The target is a nitroreductase family deazaflavin-dependent oxidoreductase from Actinopolymorpha alba, or possibly one domain of it.

Target sequence: MRRGRGKLMGMDVLILHTVGRRSGQPRETPVTWFADGEDARLIVASGGGSLHPDWYVNLMAHPDRASIELPGQEAVSVTPHRLDGVDREQAWQRVAAAQPRMAKYQSRSNREYPVIRLTLR

Starting binder sequence: MEIDLKDVVFVIVFSNGDSLYQMKDGSVKYRDSSGYIYRYDDEDAYSILQQVLDGAKERGISYVIKIVR

Backbone model:
């Protein structure tokens, strides 16, 4: 019925659907996202302290089982692309420009946050 | 989705109509102004609490914290 407003204190949020790395069971996780052109979205694995968040582990283990849910829409299948090198750095600069406190969080972390581009499949 | 106060440690009530619930099991639930509840587990729960409080400060949204006993 309702899918929420997709906003938490100015952060854009989607529901990421994955399956558990080991269990294969459905998982739903709210994840902050950033626009990357008209048809792609960036998500950042910034949670989890010194460890990557479970949703990132599940997403990478079963990338063909991923979908996203936006406000008022049915879930749609996506392909995740973990960015590296220059592509990651350019995407990170867009994230930090859109939400400068992400750079602050990264500077305090002992791990580099994975940046994932989601494209519609 | 329901939030049972017996399972809650504290609630943060925001002036924009949102609220955040710290659950006894360590999870965090965020209720937006439409009544939809987002659930954050594990390390995401700690991270989202910090991000929401930082976001409220940046946006000038006041809040009160209520301890549930």
């Amino acid at each position: 019925m309702r899918r929420g407003r997709g906003k938490l204190m100015g952060m854009d949020v989607l529901i990421l659907h994955t399956v558990g790395r080991r269990s294969g069971q459905p998982r739903e996780t709210p994840v902050t996202w950033f626009a990357d052109g008209e048809d792609a979205r960036l998500i950042v694995a910034s949670g989890g302290g010194s460890l990557h968040p479970d949703w990132y582990v599940n997403l990478m283990a079963h990338p063909d089982r991923a979908s996203i849910e936006l406000p008022g829409q049915e879930a749609v299948s996506v392909t995740p692309h973990r960015l590296d090198g220059v592509d990651r750095e350019q995407a990170w600069q867009r994230v930090a420009a859109a939400q400068p406190r992400m750079a602050k969080y990264q500077s305090r972390s002992n791990r580099e946050y994975p940046v994932i581009r989601l494209t519609l499949r | 989705m329901e939030i049972d106060l017996k399972d809650v440690v504290f609630v943060i009530v925001f002036s924009n109509g949102d609220s955040l619930y710290q659950m006894k099991d360590g999870s965090v639930k965020y209720r937006d102004s439409s009544g939809y509840i987002y659930r954050y587990d594990d390390e995401d729960a700690y991270s989202i609490l910090q991000q929401v409080l930082d976001g409220a400060k940046e946006r000038g949204i006041s809040y009160v914290i209520k301890i549930v006993r």

All structures and changes in binding come from computational predictions, and none is measured.

## Step 1: Y36R/D44I

The Y36R/D44I variant is predicted to bind far less strongly than the starting design, which remains the reference. Binder Y36, on strand 4, lies against target R2, R3 and G4, while binder D44, on the helix, only grazes target T29, G47, G48, P53 and W55. The variant cannot be placed reliably. An arginine beside target arginines may be repelled, but the loss of the aspartate could also matter.

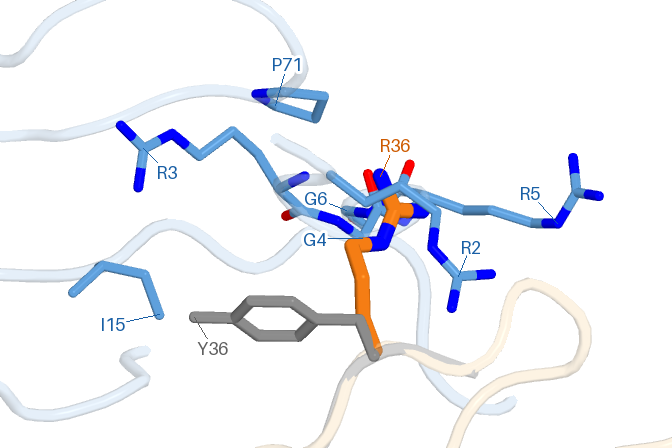
Y36R near target R2, R3 and G4, overlaid on the reference pose, with the old side chain gray, the new one orange and target residues blue. In every panel, a dashed line is a polar contact in that particular model; the discussion ignores those that don't recur across predictions.

## Step 2: Y30K/Y36M

Under Y30K/Y36M, the modelled interaction is strongly disfavoured. Binder Y30, on strand 3, rests on target L8, so these mutations remove two rings that support the target's N-terminal loop. No dependable pose emerges. Flexible lysine and methionine chains may be poor substitutes for flat aromatic surfaces.

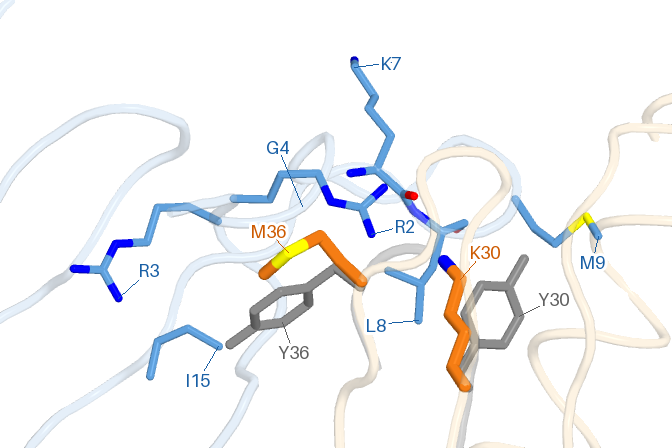
Y36M and Y30K overlaid on the reference pose, near target R2, R3, L8 and M9.

## Step 3: F14K/D42S

If F14K/D42S is made, the binder is expected to bind much worse. Serine removes a like-charge pairing between binder D42, on the helix, and target D54. Lysine, however, puts a charge on strand 1 where binder F14 meets the nonpolar target M9. That cost may outweigh any relief, although the variant's placement is too uncertain to tell.

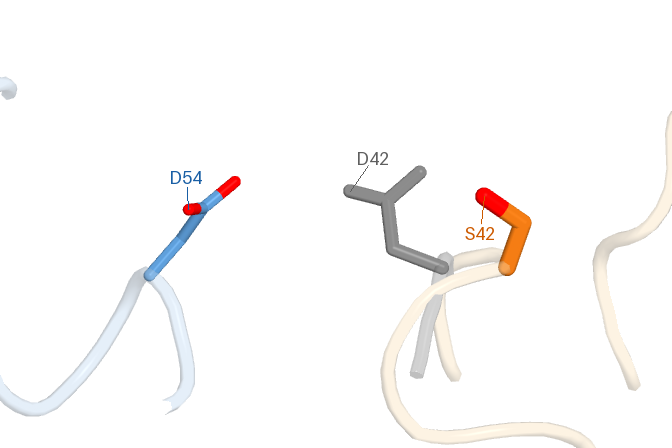
D42S overlaid on the reference pose, beside target D54.

## Step 4: Y36A/A56F

What Y36A/A56F produces is far weaker predicted binding. The binder adopts a different pose, in which neither new residue keeps a consistent target contact. Alanine removes the ring beside target R2 to G4, and phenylalanine may crowd the site where binder A56, on the helix, touches target M9.

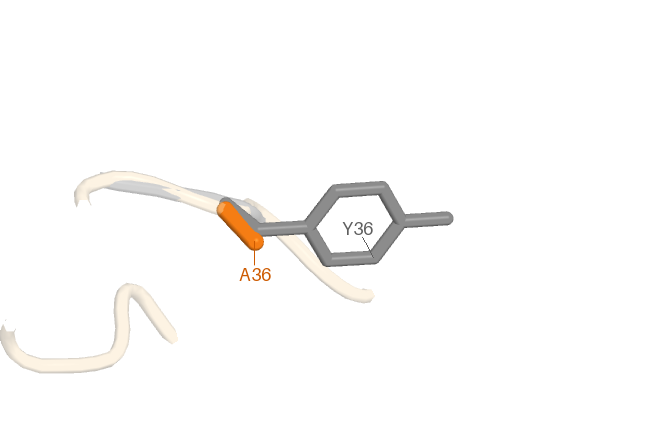
Y36A, with the reference binder superposed on the new pose and no target residue near enough to draw.

## Step 5: Y40F/V52I

The Y40F/V52I variant seems, by prediction, to bind about as strongly as the reference and is not retained. On binder strand 4, F40 keeps the tyrosine's contacts with target L8 and P30, suggesting that the hydroxyl is dispensable. On the helix, I52 reaches target L8 and M11 as well as the M9 that valine touches, and binder D54 gains contact with target R101. The extra packing brings no net benefit.

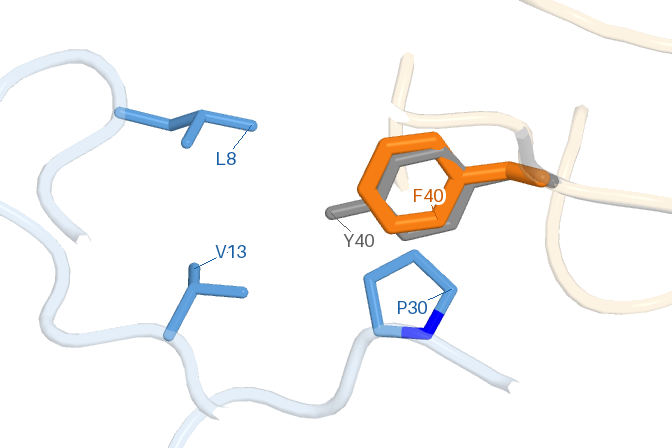
Y40F with target L8, V13 and P30.

## Step 6: D44S/A56G

Under D44S/A56G, the computed interaction is heavily disfavoured, and the binder's position is unresolved. Glycine removes the methyl group that binder A56 sets against target M9 and may loosen the helix. The light contacts of binder D44 offer no clear explanation for an effect of serine.

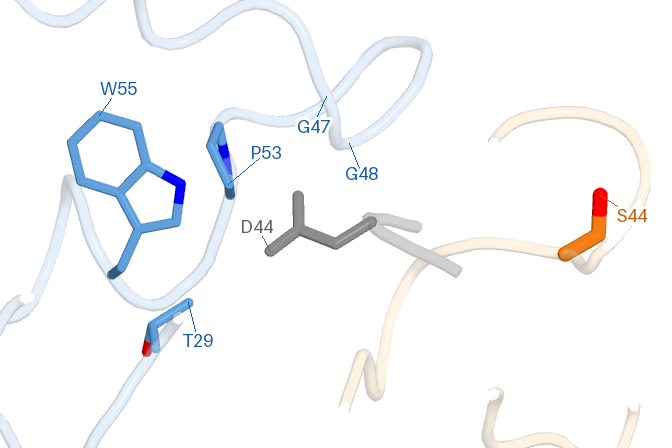
D44S overlaid on the reference pose, near target T29, P53 and W55.

## Step 7: D54E/I61Y

With D54E/I61Y, the binder is predicted to bind much worse. Binder D54, on the helix, hydrogen-bonds to target Y105, and binder I61, in the following loop, touches target M9. No trustworthy pose results. The longer glutamate may misplace its carboxylate, or tyrosine may be too bulky beside the methionine.

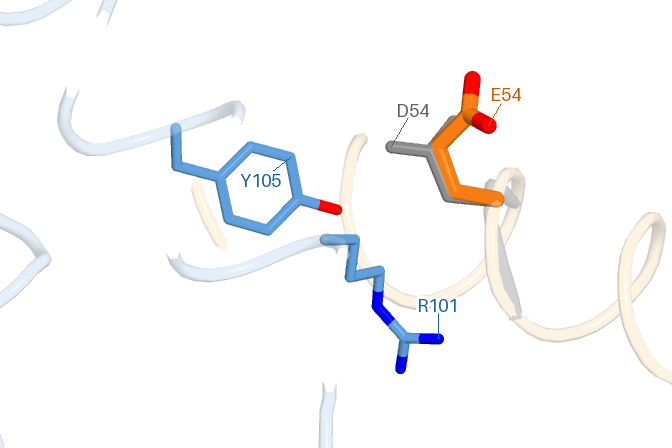
D54E overlaid on the reference pose, beside target R101 and Y105.

## Step 8: Y30W/S33A

Y30W/S33A yields far weaker binding in the model, with no well-defined complex. Alanine cannot form the side-chain hydrogen bond that binder S33, in a loop, makes to target R5. Tryptophan keeps binder position 30 aromatic but may fit target L8 less well than tyrosine.

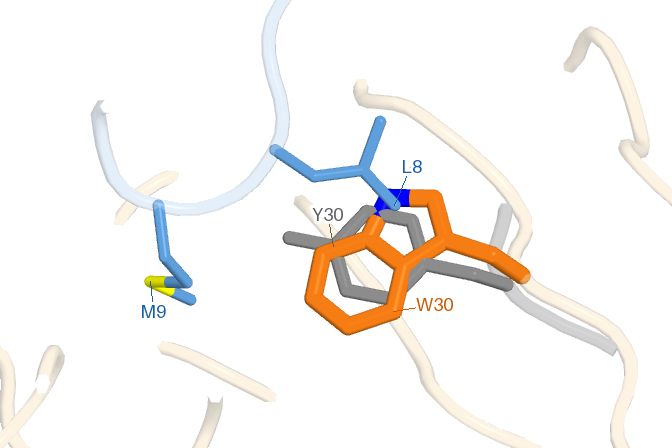
Y30W overlaid on the reference pose, beside target L8 and M9.

## Step 9: S33K/Y36R

It seems from the prediction that S33K/Y36R binds far less strongly than the reference. The mutations replace the serine bonded to target R5 and the ring lying on target R2 to G4. Both add positive charge opposite an arginine-rich stretch, so repulsion plausibly explains why no reliable pose is found.

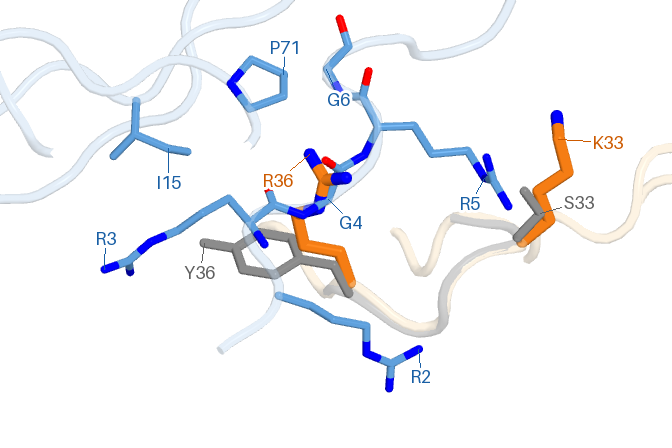
Y36R and S33K overlaid on the reference pose, near target R2, R3 and R5.

## Step 10: E43D/G55N

Under E43D/G55N, the predicted interaction is favoured, and this variant becomes the reference. Both positions lie on the binder's helix. E43 contacts target G48, whereas the shorter D43 hydrogen-bonds to the backbone of target D54, despite their like charges. Binder G55 only skims target M9 and R101, whereas N55 sits against target M9 and M11.

Elsewhere, binder Y30 gains a hydrogen bond to the target M9 backbone, binder D54 meets target R101, and binder D42 loses its like-charge pairing with target D54. A closer fit at either mutated site could account for the gain.

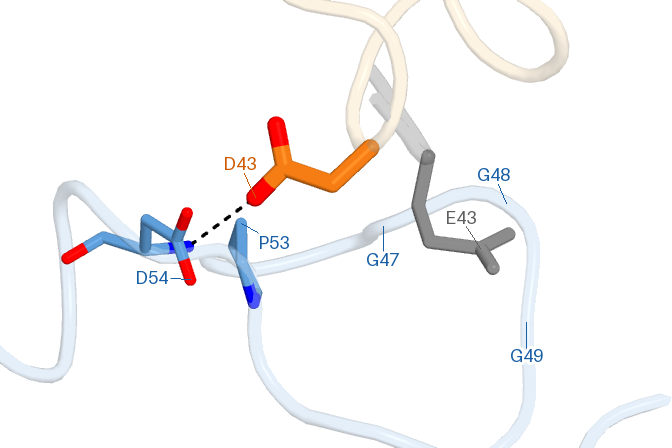
E43D with target G48, P53 and D54.

## Step 11: Y40Q/Q51F

If Y40Q/Q51F is added, the binder is expected to bind far worse than the new reference. On the helix, binder F51 keeps the glutamine's contacts with target M11 and Y105 and adds R101 and M102. However, the pose shifts, binder Q40 loses target L8 and scarcely reaches P30, and binder D43 loses its hydrogen bond to target D54. The added packing apparently cannot offset these losses.

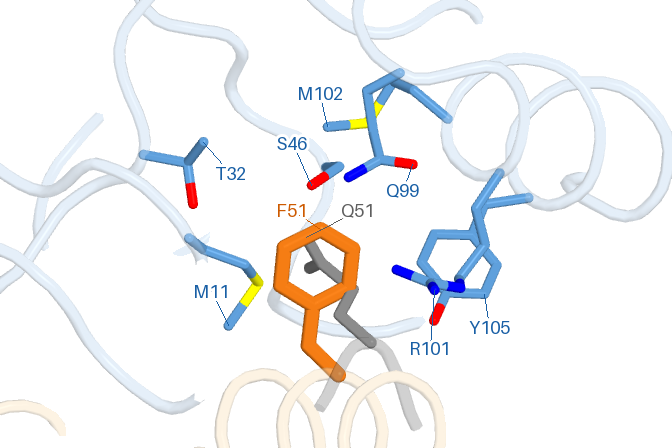
Q51F with target M11, R101, M102 and Y105.

## Step 12: Y36R/D44P

The result of Y36R/D44P is much weaker computed binding, without a dependable pose. Arginine again replaces the binder ring that lies on target R3 and G4. Proline removes the binder carboxylate near target W55 and may also distort the helix backbone.

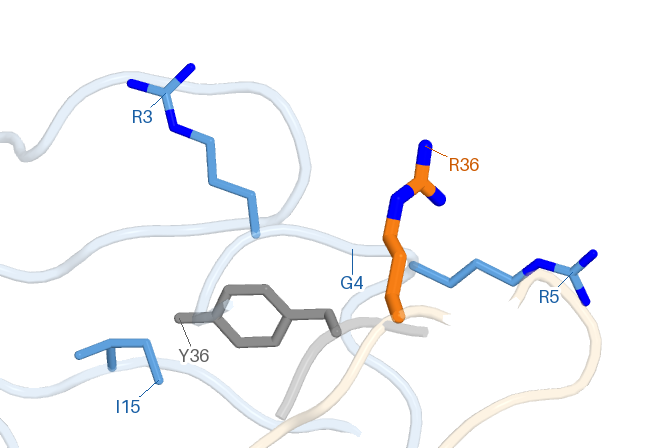
Y36R with target R3, G4, R5 and I15.

## Step 13: D44I/Q50E

The D44I/Q50E variant is predicted to bind far less strongly than the reference, and its placement is uncertain. Glutamate adds a charge where binder Q50, on the helix, rests on target Y105. Every variant replacing binder D44 fares poorly, so this aspartate may matter more than its slight contacts imply, though it is never mutated alone.

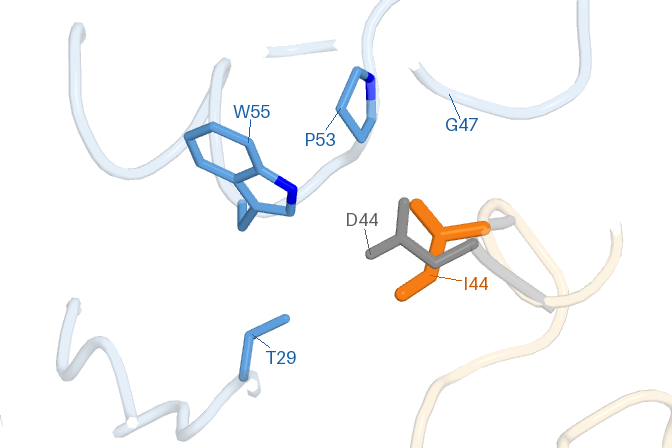
D44I overlaid on the reference pose, near target T29, G47, P53 and W55.

## Step 14: F14L/E58Q

Under F14L/E58Q, the modelled interaction is strongly disfavoured. The binder settles into another pose, where neither residue holds a stable target contact. Glutamine cannot keep the salt bridge from binder E58, on the helix, to target R101. Leucine preserves the nonpolar character of binder F14 but may cover target M9 less well.

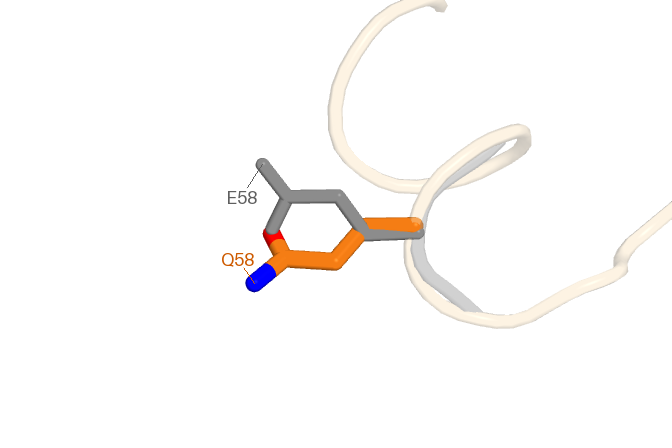
E58Q, with the reference binder superposed on the new pose and no target residue near enough to draw.

## Step 15: Y30D/D43V

With Y30D/D43V, the binder is expected to bind much worse, and no clear pose is obtained. Aspartate at binder position 30 places a charge beside target L8 and is probably too short to reach the M9 backbone. Valine at binder position 43 removes a like charge near target D54, but also the side chain able to hydrogen-bond to its backbone.

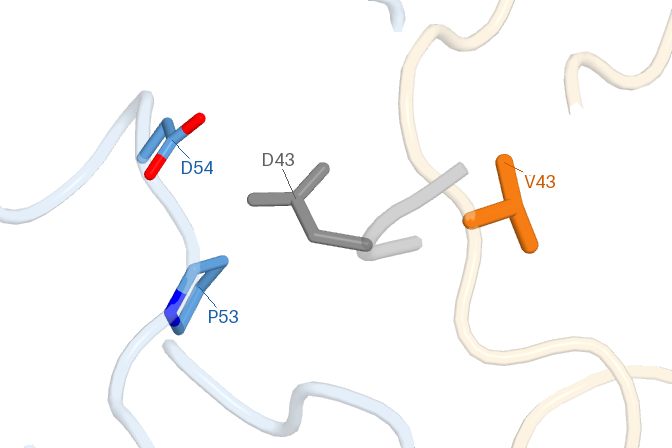
D43V overlaid on the reference pose, beside target P53 and D54.

## Step 16: Y40F/N55S

What Y40F/N55S produces is tighter predicted binding, and the variant becomes the reference. Binder F40 preserves the packing on target L8 and P30. Binder S55 gives up the asparagine's contact with target M11, but stays against M9 and hydrogen-bonds to its backbone. Binder D43 also gains contact with target P53, and binder D44 forms a hydrogen bond to target W55. Since Y40F/V52I leaves predicted binding about level, serine is the likelier contributor, but no variant isolates it.

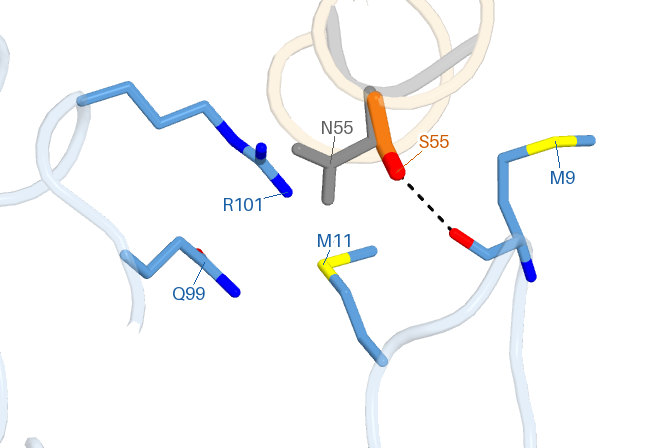
N55S with target M9, M11, Q99 and R101.

## Final design and target preferences

The best design overall comes from step 16 and differs from the start by Y40F/E43D/G55S. Its interface is predicted with confidence, and its computed binding is stronger than that of the starting design.

Final binder sequence: MEIDLKDVVFVIVFSNGDSLYQMKDGSVKYRDSSGYIYRFDDDDAYSILQQVLDSAKERGISYVIKIVR

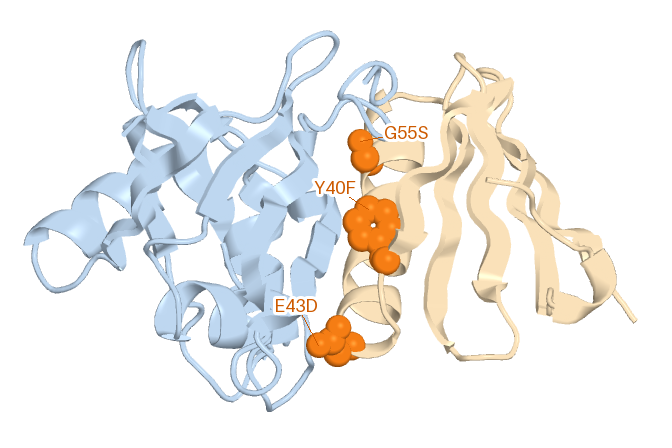
The final complex, with the target pale blue, the binder pale orange and side chains that differ from the start as orange spheres.

Because mutations come in pairs, preferences at single positions are inferences. The predictions favour a close nonpolar fit around target L8 and M9. Binder Y30, Y38, F40 and I48 contact L8, while binder F14, V52, A56, R59 and I61 surround M9. Rings at binder positions 14, 30 and 40 and a small alanine at 56 appear to suit this site, as do hydrogen bonds from binder Y30 and S55 to the M9 backbone.

Along target R3 to G6, the predictions favour aromatic and hydrogen-bonding groups, supplied by binder D32, S33, S34, Y36 and Y38. On the binder's helix, they favour aspartates at 43 and 44 for the target D54 backbone and W55, Q50, Q51 and D54 against target Y105, and an acidic E58 opposite target R101.

They disfavour variants that put positive charge near the target's N-terminal arginines, bring charge against target L8 or M9, replace binder Y36 or D44, or change the size of the binder side chain at 56.